The target is an ATPase from Actinomycetes.

Target sequence: MAPTSQPPQQDQTPPTKQKPESTTDQVYQIFIRATPEEIWNAIIQPEFSAKYFYGSRVETTAESGSPFRYLSPDGESLWGDETVIESDRPFRLVVGWRSLYDTELAAEPTSRVTWEIRRHDDSVSLLTVIHDHLGASPRTAEQVSGPGWMMVLSGLKTVLETGHGLTEPTS

Starting minibinder sequence: MDENLSPRERSLKLQQEFFKALKEEVKANPEYRGVLPEGMFLLIYAAMLDYKKEGGKMSIKDYVKKSLKKYAKLLAKVAEKHNQ

A model of the two together, with the target as the first chain:
């Protein structure tokens, strides 16, 4: 059980919310003024990930069973070294996830990230990110939750809609 | 034990040593707990790059301690502005 500040309560009572599974699925959804293909390219191309994903450079062909890696900005460190589980361009990409830069995160088993892209209308698409299989990975779950994924997705939207990352100066 | 580490594996090991030193310093100095925000990952990676550029002469532990003091001063200034 993750450490929390909640008062000790006996969970023998029926009204207590129970989360007995150690997986806490995280789901994030944003609308982007971009086509599904543009969003797909922003997920798999290093020049985009470098602008929205903490400087990381994604390295992948996005083919099922092939590597899915994140490299440091200079290309010299593996920040993630996983596999593409499913790929249906430009609508669905499922990859493994394990953060390598911190030995405590790296010691946890691989979790799963699903990128789902659906056209909403002629100019707007819906991007859904699902991070699951986190049950045996509580430190990973804490690291990526809330502001972690929210900053990444906000950056991705901003790059696609303006050409600039969240932290880039505007002209 | 001699291990043949690739350039990427050597770089990752250095980064892991920086993160370990960071966590040890934060544990040893409780004043850092409220000051280190979600951007800590990028801060330490930037410190590691500077460490390499400077030739890596100082111990990693001492370098991380120095970097944290600089960062904590910057966060203290930001917190003062938002305390209005």

Nothing here was measured in an experiment; the structures and binding effects are all computational predictions.

The first mutant, F41L/L42A/V78I, is predicted to bind about as well as the starting design. On the binder's second helix, leucine at 41 rests against the target's W79 and Y101 just as phenylalanine does. Trimming the binder's L42 to alanine gives up its contact with target Y54, while position 78, on the third helix, has no lasting contact with either side chain. The starting design remains the running best.

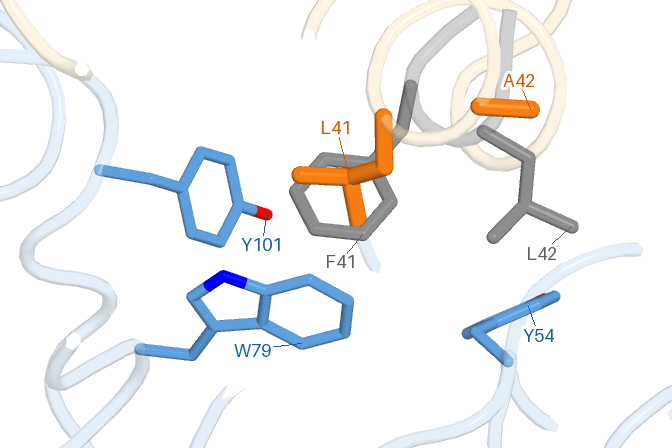
F41L and L42A beside target Y54, W79 and Y101, with old side chains in gray, new ones in orange and target residues in blue. Dashes in these pictures mark polar contacts in a single prediction; the text counts only contacts that most of the models share.

S11Q/F41I/Y45N is predicted to bind worse. In the running best, S11 on the first helix hydrogen bonds to target S77, and Y45 on the second lies against target S72, P73 and W79 while hydrogen bonding to D74. The mutant cannot be placed reliably on the target. Asparagine may be too small to stand in for the tyrosine ring, but the other two mutations could share the blame.

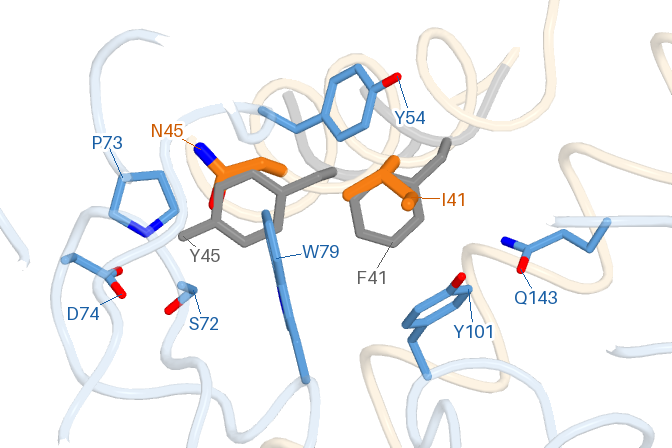
Y45N and F41I, shown with target residues including S72, P73, D74, W79 and Y101.

L12I/Q15M/Q16K, all on the first helix, is computed to be strongly unfavorable. Beforehand, the binder's L12 touches target L100, its Q15 hydrogen bonds to target W79, and its Q16 hydrogen bonds to the backbone of target L100. Afterward there is no dependable binding arrangement. Disturbing this whole stretch plausibly loosens the helix's fit, though no single mutation can be held responsible.

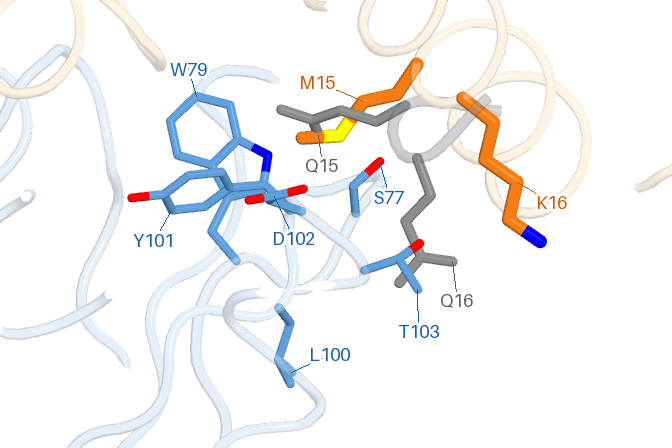
Q16K and Q15M near target W79, L100, Y101 and T103.

E38G leaves predicted binding essentially unchanged. The glutamate, on the binder's second helix, has no steady partner, and glycine only grazes target Y54. Elsewhere, binder F41 picks up Y54 and binder Y45 loses its contacts with target S72 and D74. The acidic side chain seems to contribute little here.

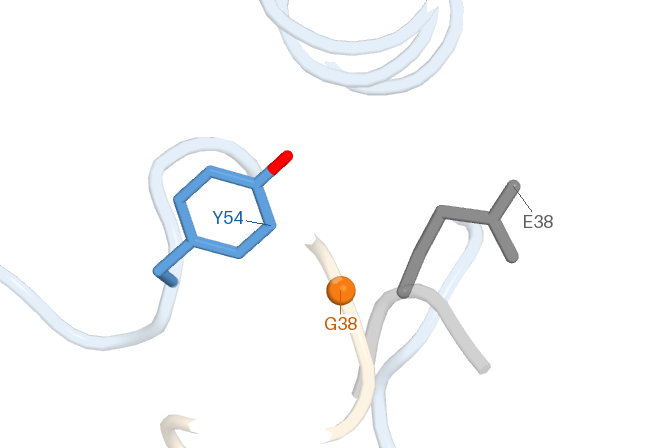
E38G next to target Y54, with the old binder superimposed on the new pose.

P7Y/R8M/Q15W is computed to be roughly neutral, although the binder shifts on the target. Methionine at 8, on the first helix, gives up arginine's salt bridge to target E59 but also removes a positive charge from beside target R69. Tyrosine at 7 hydrogen bonds to target E76, which proline hardly reaches. Tryptophan at 15 lies against target S72, P73 and W79, losing glutamine's hydrogen bond and its contact with target Y101. Gains and losses may simply cancel.

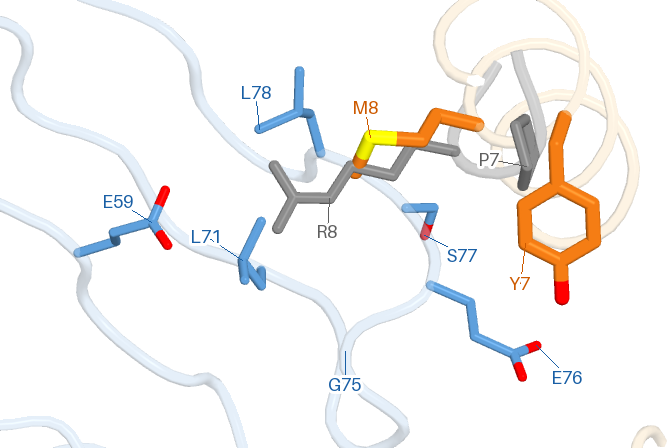
R8M and P7Y among target E59, L71, E76, S77 and L78.

With Y45F, the binder is predicted to bind about as tightly as before. Removing the hydroxyl ends the hydrogen bond to target D74, and the ring now leans on D74 instead of target S72, P73 and W79. New contacts elsewhere, including a hydrogen bond from binder Q15 to target S77, may compensate. The hydroxyl appears dispensable in this setting.

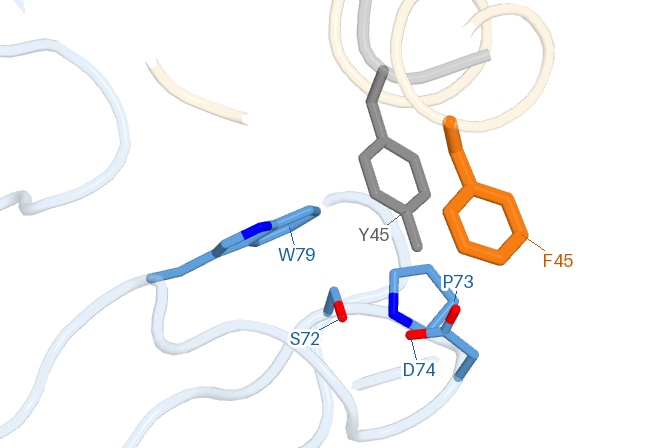
Y45F with target S72, P73, D74 and W79.

The mutant S11H/Q16Y/E38V is predicted to bind far more weakly, and no trustworthy pose emerges. The binder's small S11 normally sits against target E76 and S77, and its Q16 against target Y101 and T103. Rings at these sites could crowd the target's loops and break the original hydrogen bonds. Binder E38 has no steady contact to lose, though valine's effect is not isolated.

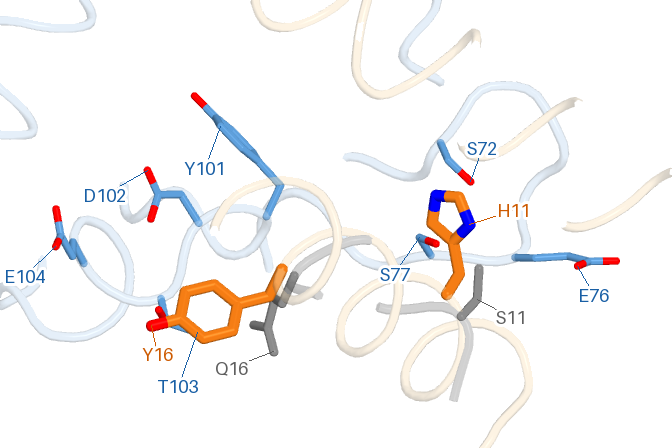
Q16Y and S11H overlaid on the earlier design's pose, near target E76, S77, Y101 and T103.

L12M makes no appreciable difference to predicted binding. The longer, more flexible methionine keeps leucine's contact with target L100 and also reaches S77 and L78. Meanwhile, binder R8 moves away from target E59, R69 and L71, losing its salt bridge. Extra contact at one position need not improve the interface as a whole.

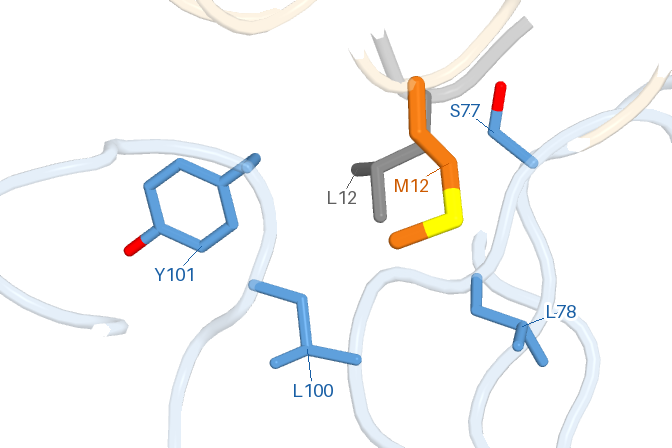
L12M alongside target S77, L78, L100 and Y101.

The single mutation K23Q is computed to be highly unfavorable. This lysine on the binder's first helix forms salt bridges with D102 and E104, an acidic patch on the target. Glutamine is polar but uncharged, and with it the binder finds no well-defined position. Because nothing else is mutated, this is good reason to infer that the positive charge helps anchor the modelled complex.

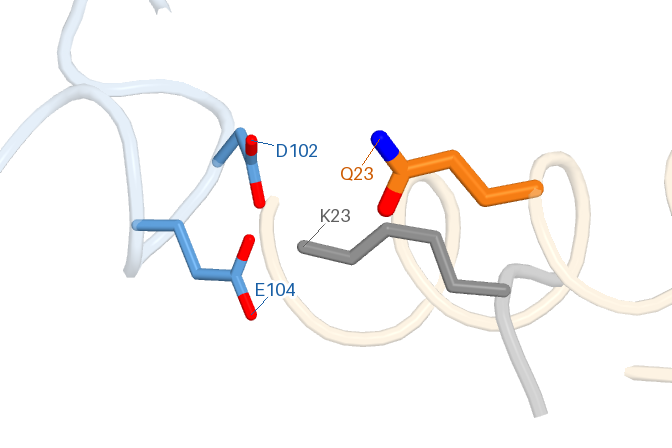
K23Q with target D102 and E104.

S11T/F41W/L49V is predicted to bind more weakly, and its placement is uncertain. Tryptophan may be too bulky where the binder's F41 meets target W79 and Y101, and threonine adds a branch where its S11 meets target S77. Binder L49 only brushes target D74, but valine, like threonine, is less comfortable in a helix than leucine is. These possible costs cannot be separated.

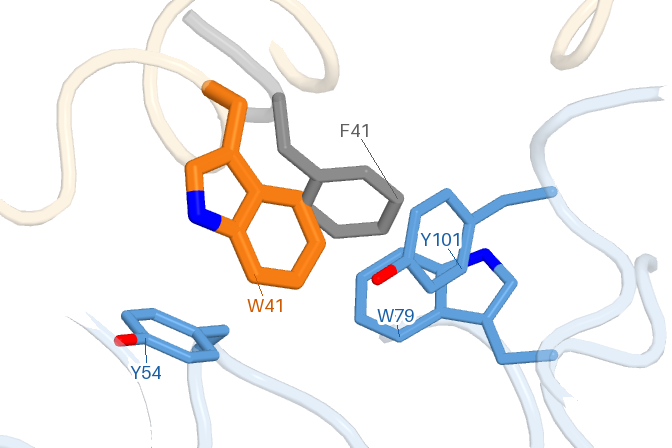
F41W near target Y54, W79 and Y101.

For K13E/F41L/K61A, the computed effect is about neutral. Binder positions 13 and 61, on the first and third helices, make no persistent target contact before or after. Leucine at 41 keeps target W79 and Y101 and adds Y54, while binder Y45 trades packing against target W79 for packing against D74. The starting design is still the running best.

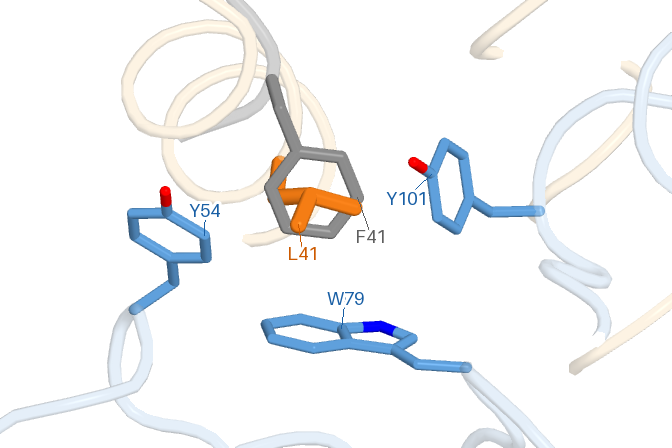
F41L and the target's Y54, W79 and Y101.

E38W is predicted to bind neither better nor worse. Unlike the glutamate, tryptophan reaches target M151 and T167. At the same time, binder Y45 loses its hold on target S72, D74 and W79, which may offset the new packing. With glycine and tryptophan both tolerated, binder position 38 looks permissive.

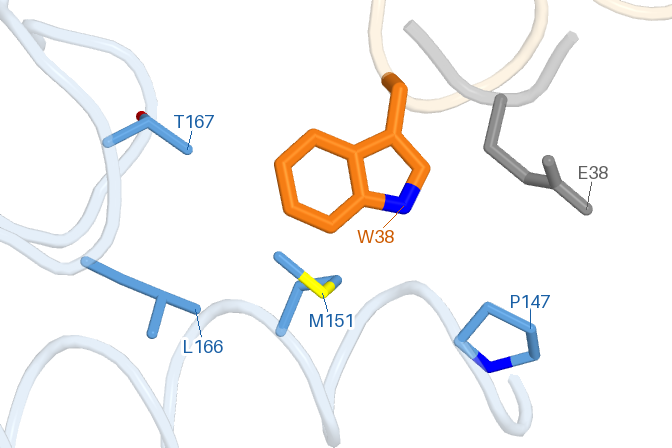
E38W beside target P147, M151, L166 and T167.

L42F is also computed to be close to neutral. The binder's leucine touches target Y54, but the larger phenylalanine finds no consistent partner. The pose shifts, binder F41 takes over the contact with Y54, and binder Y45 loses its hydrogen bond to target D74 and its packing with W79. Leucine at 42 does not seem essential.

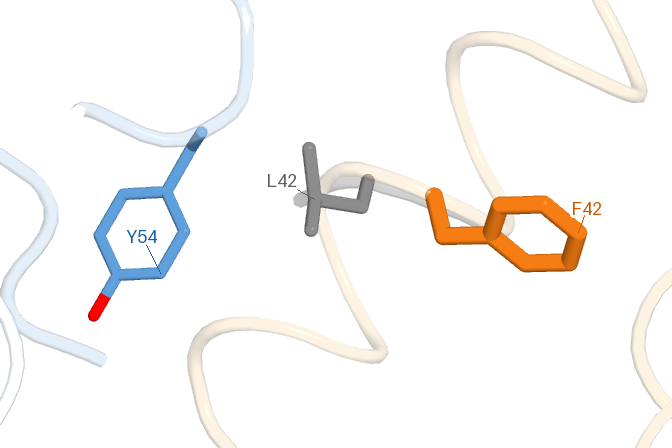
L42F shown with target Y54.

K23M/F41N/Y45F is predicted to bind much worse, with no credible docked structure. Methionine cannot make the lysine's salt bridges to target D102 and E104, and asparagine puts a polar amide where phenylalanine meets the rings of target W79 and Y101. Since Y45F alone is tolerated, suspicion falls on the other two, and the loss of charge echoes K23Q.

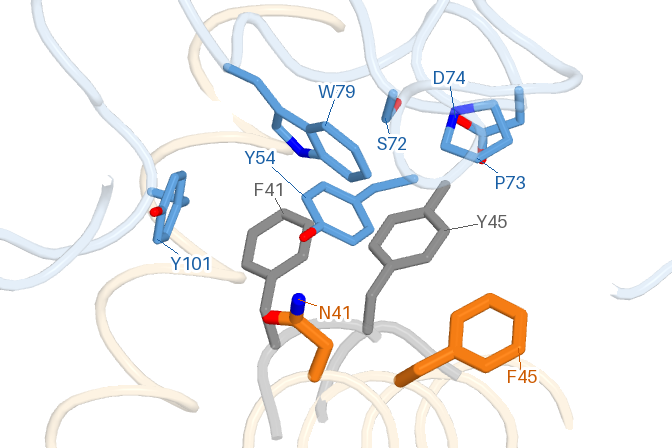
Y45F and F41N placed on the earlier design's pose, with target S72, P73, D74, W79 and Y101.

L12W/F19W/L42V is computed to be very unfavorable. It puts two tryptophans on the first helix, where binder L12 contacts target L100 and binder F19 just reaches target Y101, and it shortens the side chain next to target Y54. Too much bulk against the target's loop is a reasonable guess, but the mutant's pose is too uncertain to confirm it.

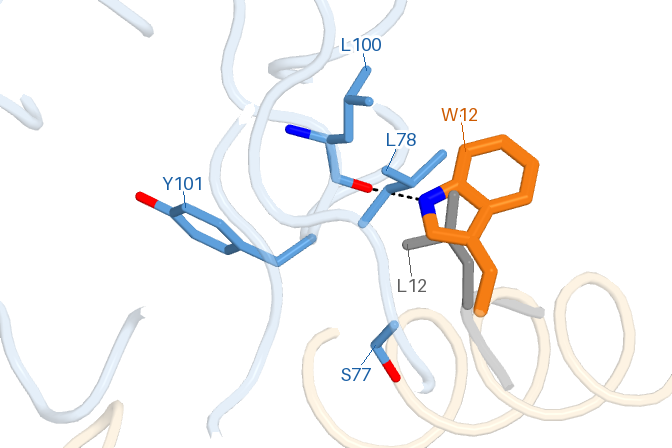
L12W near target S77, L78, L100 and Y101.

Q15L/F41I/Y45I is predicted to bind much more weakly. All three original binder residues touch target W79, and the glutamine and tyrosine also supply hydrogen bonds. Their aliphatic replacements yield no settled binding mode. Hydrophobicity alone is apparently not enough around this tryptophan, and side-chain shape probably matters too.

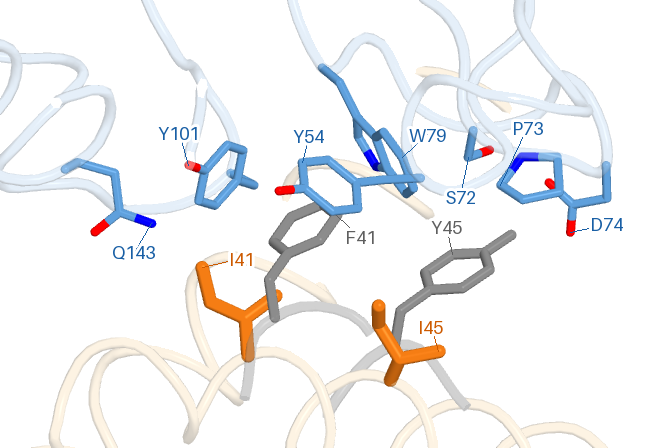
Y45I and F41I superimposed on the earlier design's pose, among target Y54, P73, D74, W79 and Y101.

F41L on its own is predicted to bind better, and it becomes the running best. Leucine retains the contacts with target W79 and Y101. Around it, binder L12 gains target L78, binder Y45 exchanges packing with target W79 for D74, and binder S11 lets go of target E76. The smaller side chain may let the helices settle more comfortably, but the contacts do not clearly explain the gain, since similar changes appear in the two neutral mutants containing F41L. Their additional mutations may have masked the benefit.

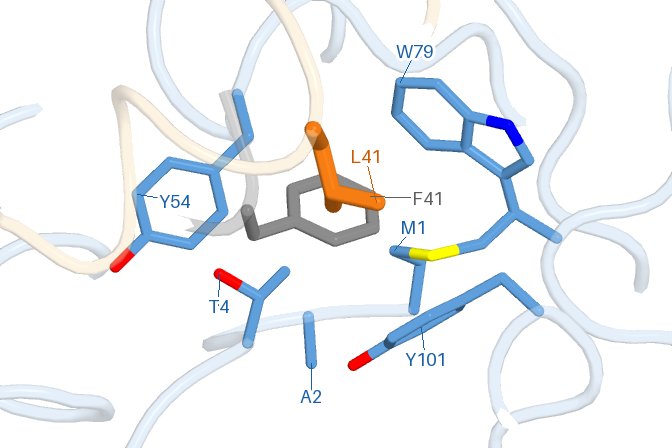
F41L with target residues including Y54, W79 and Y101.

Added on top of F41L, Q15F/F19Y/M48F is predicted to bind far more tightly and becomes the running best. In the F41L design, Q15 hydrogen bonds to target W79 and rests against Y101. Phenylalanine gives up that bond and packs against both rings, a natural match for an aromatic patch. Tyrosine at 19 keeps the contacts with target Y101 and D102 that phenylalanine makes in that design. At 48, on the second helix, methionine's glancing contact with target S77 disappears.

The neighbors adjust as well. Binder L41 gains target Y54, and binder L42 gains target P73. Binder Y45 forms a hydrogen bond to target S72 while losing one to the D74 backbone, and binder K52 drops its salt bridge to target E76. The new ring at 15 is a tempting explanation, but none of the three mutations is tested alone.

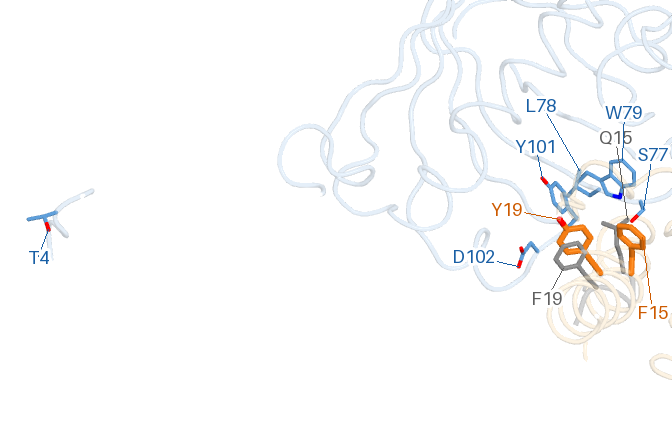
Q15F and F19Y beside target S77, L78, W79, Y101 and D102.

The best design overall carries Q15F/F19Y/F41L/M48F and is predicted to bind far better than the start, with a confidently modelled interface.

Final sequence: MDENLSPRERSLKLFQEFYKALKEEVKANPEYRGVLPEGMLLLIYAAFLDYKKEGGKMSIKDYVKKSLKKYAKLLAKVAEKHNQ

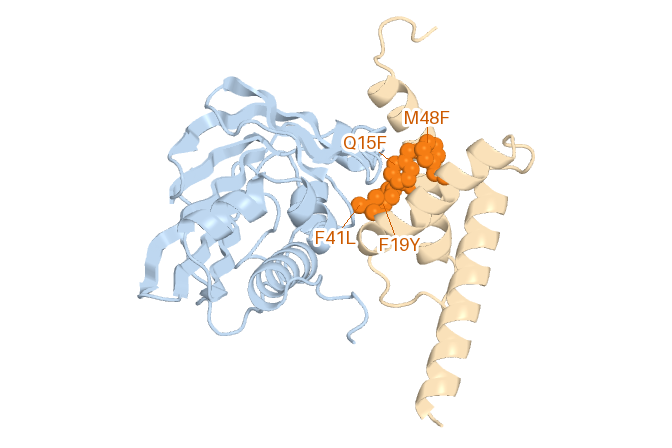
The whole final complex, with the target in pale blue, the binder in pale orange and the side chains that differ from the start as orange spheres.

For this target, the predictions favor a binder that covers W79 and Y101 with well-fitted hydrophobic side chains and places a positive charge beside D102 and E104. The clearest evidence is for lysine at binder position 23 and for leucine over phenylalanine at 41. Phenylalanine at 15 and tyrosine at 19 are favored as part of a set with phenylalanine at 48, which itself makes no steady contact. Binder position 45 suits an aromatic ring against the target loop from S72 to D74, and its hydroxyl is optional in the starting design.

Around that center, the favored binder keeps a small hydrogen-bonding serine at 11 for target S77, a medium-sized hydrophobic residue at 12 for target L78 and L100, and glutamine at 16 for the L100 backbone. Binder positions 8, 38 and 42 are more forgiving. Above all, the predictions argue against removing the charge at 23. Less certainly, because these mutations come only in combinations, they disfavor larger side chains at 11, bulky rings at 12 and 16, isoleucine, asparagine or tryptophan at 41, and loss of the ring at 45.